# Designing a nanobody against a DUF2508 family protein

A tryptophan ends the chain of the DUF2508 family protein from Anaerotruncus colihominis. It sits in a loop beside a helical surface that mixes hydrophobic and charged side chains, and this surface was the target of a 119-residue nanobody.

Target sequence: MFKSRQKGKEHMNISTLECIHKLLKDKTEEINKKEREAQKLLYELQESDTADESLIKKQETIANAYEKYYIKLVRALNDFVDQDW

Starting nanobody: QVKLQESGGGLVQPGESLTLSCAVSVRIADYNPLGWYRQAPGKQREMVASIIGNGSADYLDSVKGRFTVSRDNTKNTVKLQMNSLKPEDTAIYYCNARDLESIRGQNYWGQGTQVTVSS

This is the structural model for those sequences.
């Protein structure tokens, strides 16, 4: 058991690592875009005299969720790149 | 090739403020961190502040509340506002860009700017 764990890591395929890196990067870009779109809509609702408070609060929750997720993805991407591959 | 050029270092008294600025030669993607490191004589280089394009920033604990990092993606600049400076903040300050576009990443460094806080 203990022997195979270390050898498995040493034999990891570089194309697999490139795939994981691409998936992390692509998701990070996607969520960055969604957060910016959510923040823009939130700003527009806050500037409108006709948007109700419930709608503004819902949109604020959405924008905050994307912001937090984006930060976590950036940290995960940075941690992945920091490994000694 | 990414080039970084710092400005704004100098000699100040305790309690005074300085603003460091760094010009980055190319546009850096929002998720790529820009920031500041420092190295005092006989010590390891340490991260002082890091910021991504949405404005989210991380700080060394000992500078929280005194230092503020900011990033202008339109002008390709990162700035460090240093308030309430202390002699322990004396160091060479380096601008850093972290490139996450490739699997191994890249760190790009400026040549550094000296900040001296006299005791």

All structures and outcomes here were computed, and no affinity was measured. Numbering runs sequentially along each chain, without an antibody scheme.

In the starting model, the nanobody's CDR1 placed Y31 against the target's helices and paired D30 with target R36. CDR2 covered target Y70, I71 and V74, while CDR3 stretched from target L17 to D82. Each design mutated the parent sequence, meaning the best one so far. Mutated positions always belong to the nanobody.

## Design 1: Y31->R and I103->F

At first pass, Y31->R with I103->F seemed to help predicted binding. In CDR3, F103 kept the isoleucine's contacts with target L17, E18, H21 and F80, and its larger ring also reached I14 and W85. In CDR1, R31 traded much of the tyrosine's packing for a salt bridge to target E29, although it lay near the like-charged K25. Either mutation could have supplied the gain. This design became the parent sequence.

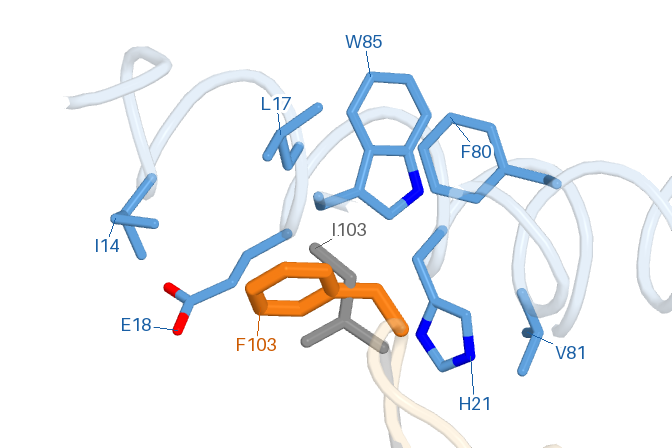
I103->F beside target I14, L17, F80 and W85, with the old side chain gray, the new one orange and target residues blue. Here and below, any dashes link polar atoms that lie close in one sampled model; a bond that most other predictions lack is treated as absent in the text.

## Design 2: R31->Q and F103->L

With R31->Q and F103->L, the binder was predicted to grip the target far worse. Neutral Q31 lost the salt bridge to target E29, and the smaller L103 no longer reached target I14 or E18. Both losses may have contributed, and the parent sequence was kept.

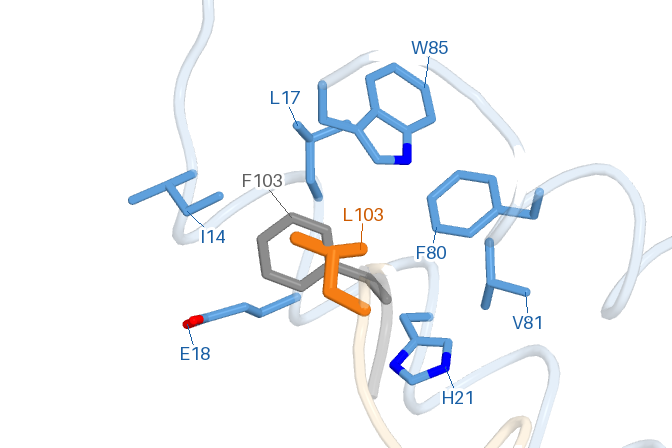
F103->L near target I14, L17, E18 and F80.

## Design 3: R31->Y and S102->D

Following R31->Y and S102->D, the binder was expected to bind less tightly. Y31 regained its broad packing, but D102 in CDR3 lost the serine's backbone hydrogen bond to target H21 and hardly met the surface. That loss was a plausible cause, though untested alone. Neither mutation was retained.

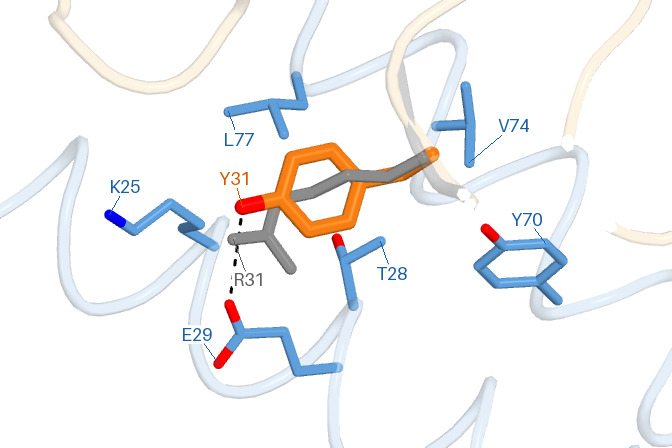
R31->Y among target K25, T28, E29, Y70 and L77.

## Design 4: E101->V, F103->Y, R104->Y and G105->L

The binder with E101->V, F103->Y, R104->Y and G105->L fell far short of the parent sequence in prediction. No reliable binding pose emerged, so its contacts could not be read. The CDR3 mutations removed the carboxylate that had paired with target K25 and replaced a flexible glycine beside target V81. All were discarded.

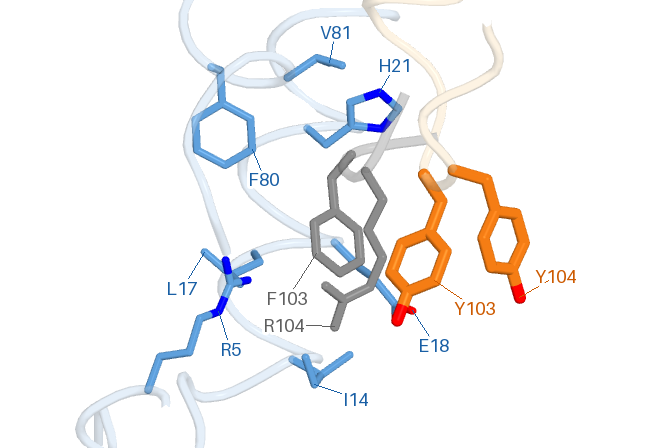
F103->Y and R104->Y laid onto the parent's pose, near target L17, H21, F80 and V81.

## Design 5: N54->L and L100->V

According to the structural model, N54->L with L100->V greatly decreased binding. In CDR2, N54 had hydrogen-bonded to target E35 and rested on Y70, whereas leucine, lacking a polar group, found no stable partner. V100 preserved the contacts with target H21, L77, N78 and V81, so suspicion fell mainly on position 54. The parent sequence stayed.

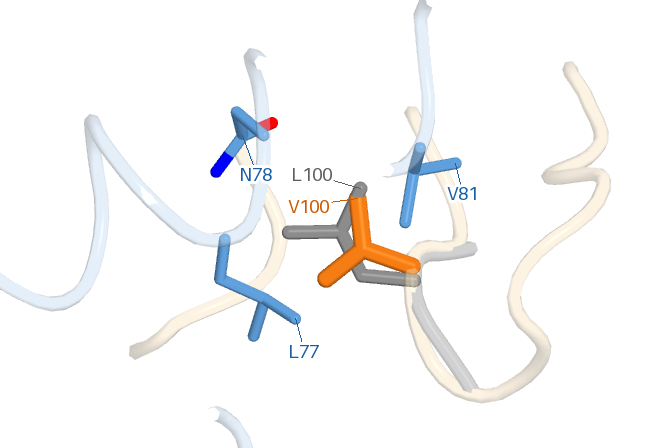
L100->V against target L77, N78 and V81.

## Design 6: D30->S, I52->V, D58->E and S102->R

The predicted effect of D30->S, I52->V, D58->E and S102->R was strongly unfavorable. The model could not place this binder with confidence. Serine lacked the charge that had paired with target R36, and valine shortened a side chain lying on target Y70 and V74, but no single cause could be identified. The design was dropped.

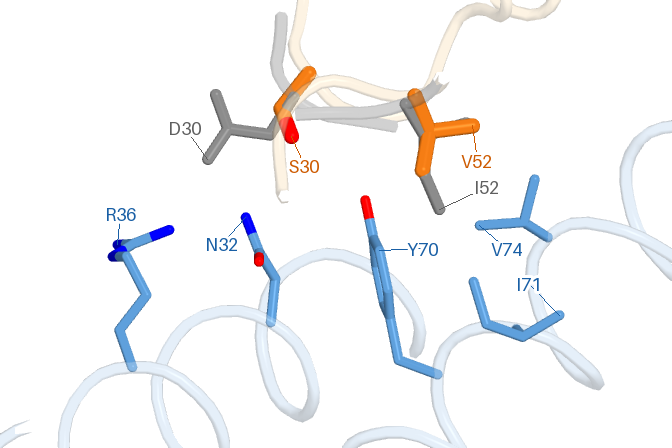
I52->V and D30->S near target R36, Y70 and V74.

## Design 7: E101->L and F103->V

On a first computed look, E101->L with F103->V seemed to hurt binding badly. No dependable pose was found. Leucine could not form a salt bridge with target K25, and valine offered less surface to the patch around target L17 and F80. The parent sequence was unchanged.

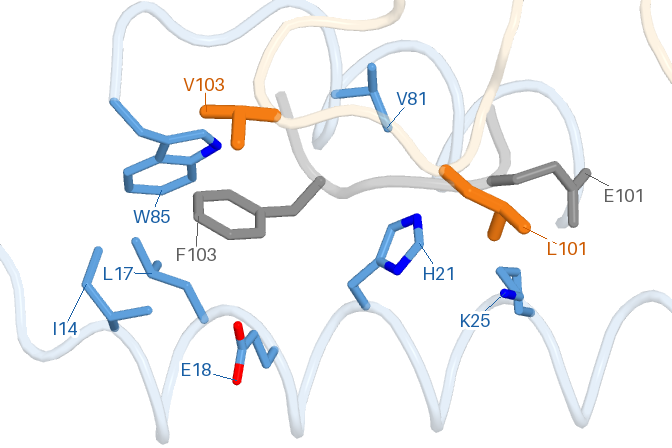
F103->V and E101->L laid onto the parent's pose, near target L17, H21 and K25.

## Design 8: R31->L and G105->Y

With R31->L and G105->Y, the modelled grip was much weaker. The binder's position was too uncertain to interpret. Leucine offered target E29 no polar partner, and tyrosine may have crowded the loop near target V81. Both mutations were set aside.

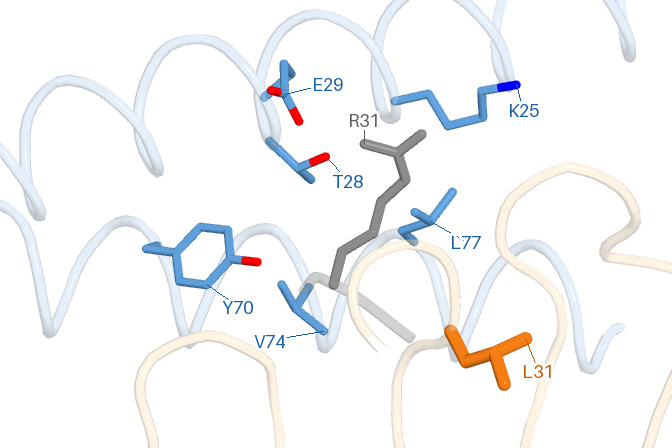
R31->L laid onto the parent's pose, near target K25, E29 and Y70.

## Design 9: L100->M and E101->R

After L100->M and E101->R, the binder was expected to bind far less tightly. It had no trustworthy pose. Methionine remained hydrophobic, but arginine put a positive charge where glutamate had faced target K25, suggesting repulsion. Neither was carried forward.

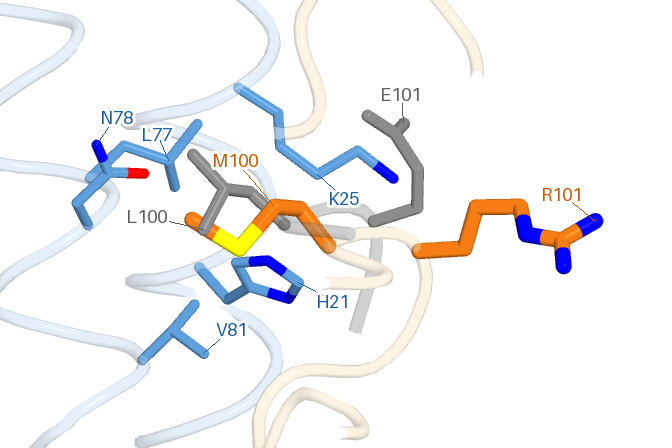
L100->M and E101->R near target H21, K25, L77 and N78.

## Design 10: R31->Y, D58->N, D99->S and F103->I

The binder with R31->Y, D58->N, D99->S and F103->I was predicted to outbind the parent sequence. Y31 again packed on target K25, T28, E29, Y70 and L77. I103 lost contact with target I14 but made a backbone hydrogen bond to W85, and the main chain of G105 bonded to that of target V81.

Positions 31 and 103 had reverted, so only N58 in CDR2 and S99 in CDR3 distinguished this design from the start. Neither held a steady target contact, and the salt bridge from D58 to target R75 was gone. Removing negative charge may have suited the target's many acidic residues or altered the loop's shape, but the contacts did not settle this. This design became the parent sequence.

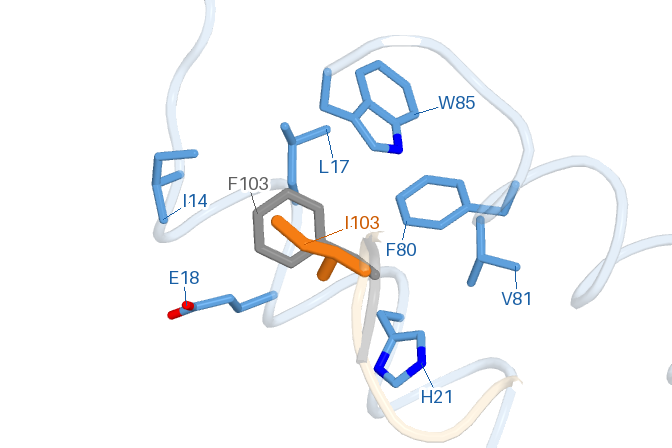
F103->I beside target L17, H21, F80 and W85.

## Design 11: N54->K and S102->L

In the structural model, N54->K with S102->L sharply decreased binding. No convincing pose formed, although lysine might in principle have paired with target E35. Both mutations replaced small polar residues that had hydrogen-bonded to the target, and larger ones may not have fitted. The parent sequence was kept.

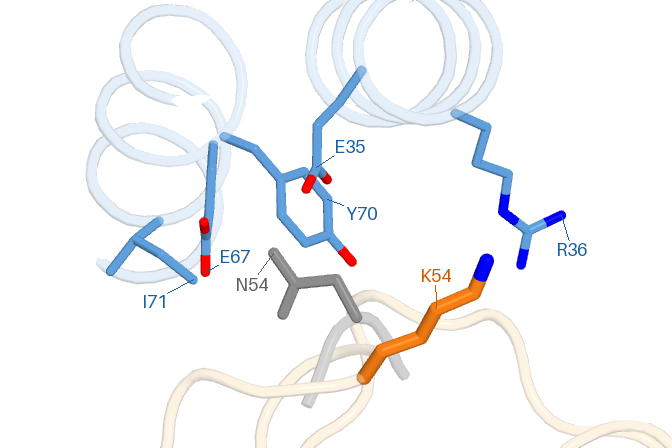
N54->K near target E35, R36, E67 and Y70.

## Design 12: N54->T and G105->S

The computed effect of N54->T and G105->S was very unfavorable. T54 lost hold of target E35 and Y70, and nanobody I52 also left Y70. S105 exchanged the main-chain bond with target V81 for a hydrogen bond to D82. Polarity alone therefore seemed unable to preserve the original contacts, and the design was dropped.

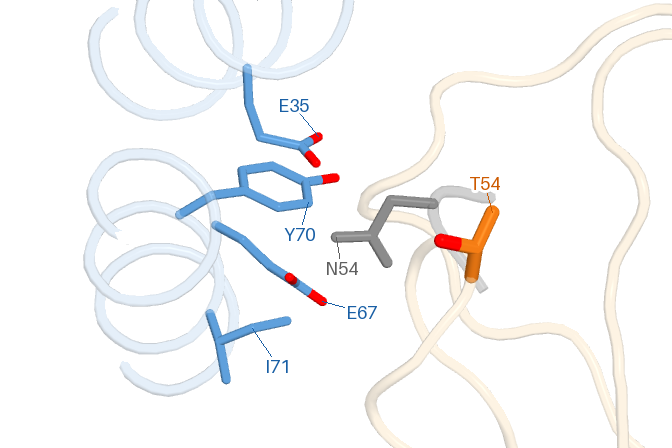
N54->T near target E35, E67 and Y70.

## Design 13: D30->I, N54->D, S102->R and I103->F

At first pass, D30->I, N54->D, S102->R and I103->F seemed to hurt predicted binding. The nanobody adopted a different pose. D54 paired with target K25, I30 lost the salt bridge to target R36, and R102 and F103 only grazed target I71. With the whole binder displaced, the result said little about any one side chain. The parent sequence stayed.

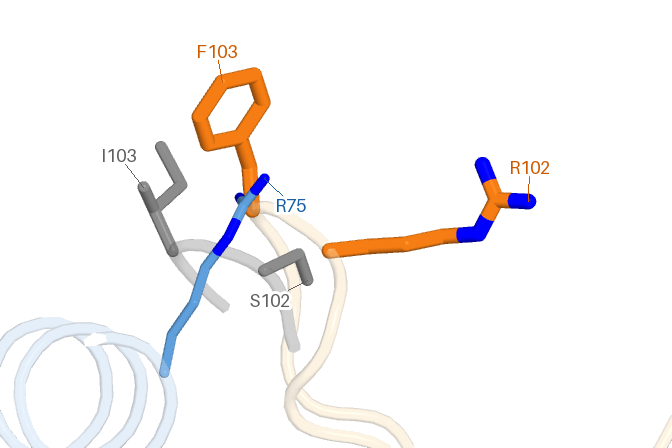
I103->F and S102->R with target R75, showing the parent laid onto the new pose.

## Design 14: D30->F, S56->N, R98->Y and S102->T

With D30->F, S56->N, R98->Y and S102->T, the binder was predicted to hold the target far worse. N56 and T102 kept their predecessors' contacts. F30 lost the salt bridge to target R36, and Y98 in CDR3 replaced the one to target D82 with a hydrogen bond and packing. The rings apparently could not compensate for the charge pairs, and the design was discarded.

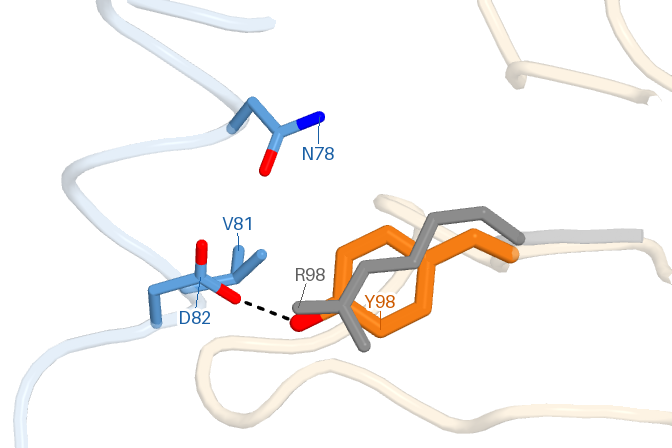
R98->Y against target N78, V81 and D82.

## Design 15: S56->R and R104->L

Following S56->R and R104->L, weaker binding was expected. R56 in CDR2 gained a salt bridge to target E67, but L104 gave up the arginine's packing on target W85 and its hydrogen bond to that residue's backbone. Nanobody R98, S102 and G105 also lost hydrogen bonds, suggesting a loosened CDR3. Neither mutation was kept.

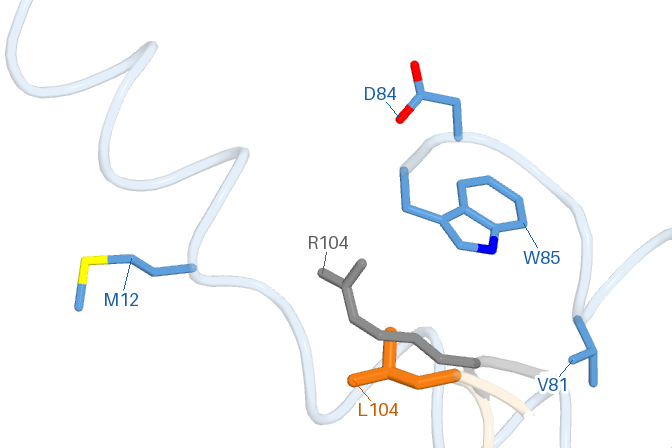
R104->L near target V81, D84 and W85.

## Design 16: Y31->I and I103->M

The binder with Y31->I and I103->M was predicted to underperform the parent sequence by a wide margin. Its pose could not be resolved. Isoleucine lacked both the broad ring and the hydroxyl suited to target E29, while methionine brought a more flexible chain to the patch around target F80. The parent sequence was retained.

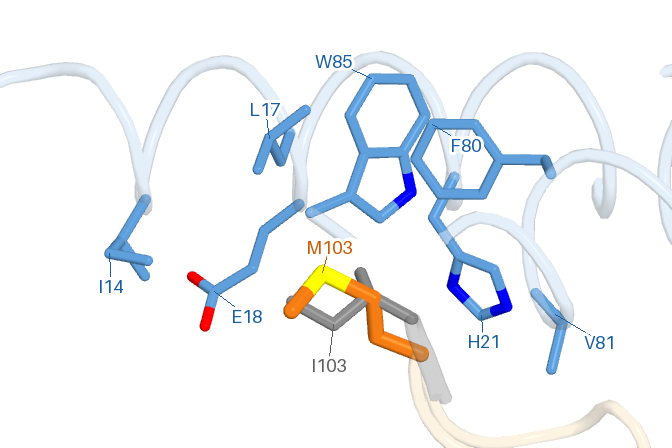
I103->M near target L17, H21, F80 and W85.

## Design 17: Y31->M, N54->F, L100->W and E101->Y

According to the model, Y31->M, N54->F, L100->W and E101->Y greatly decreased binding. No credible complex emerged. The mutations replaced the polar partners of target E29, E35 and K25 and added bulk beside target L77, so the causes could not be separated. The design was dropped.

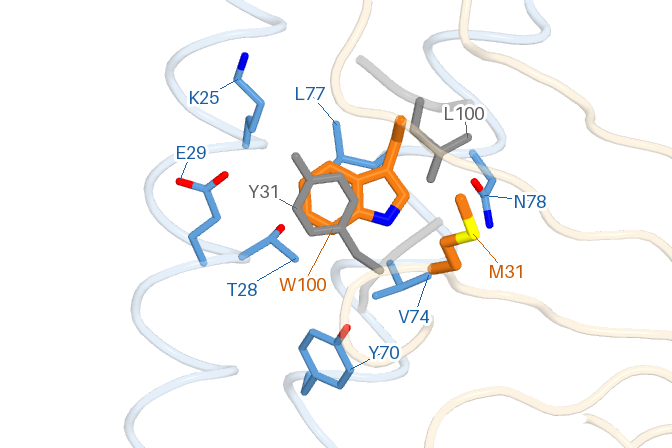
L100->W and Y31->M near target E29, Y70, L77 and N78.

## The final sequence

Design 10 was the best overall. It differed from the start only by D58->N and D99->S, yet was predicted to bind far better, with moderate confidence in its interface.

Final nanobody: QVKLQESGGGLVQPGESLTLSCAVSVRIADYNPLGWYRQAPGKQREMVASIIGNGSANYLDSVKGRFTVSRDNTKNTVKLQMNSLKPEDTAIYYCNARSLESIRGQNYWGQGTQVTVSS

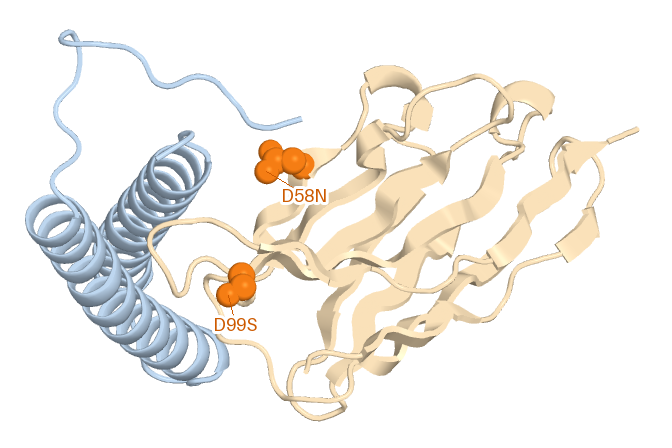
The final complex, with the target pale blue, the nanobody pale orange and side chains that differ from the start as orange spheres.

## What this target wants from a binder

The predictions favored complementary charges spread across the site: nanobody D30 against target R36, R98 against D82, and E101 against K25. They also favored a long side chain at position 31 with a polar group for target E29, either tyrosine or arginine, and asparagine at 54 for target E35.

The favored hydrophobic residues were I52 on target Y70 and V74, L100 on L77 and N78, and isoleucine or phenylalanine at 103 on L17, H21 and F80. Nanobody S102, R104 and G105 held CDR3 against target H21, W85 and V81, respectively, and neutral polar residues were preferred over the aspartates at 58 and 99, taken as a pair.

The predictions disfavored designs that replaced N54, E101 or G105, removed the charge at 30, or put an aliphatic residue at 31. Because mutations always came in groups, these preferences are inferences about individual positions.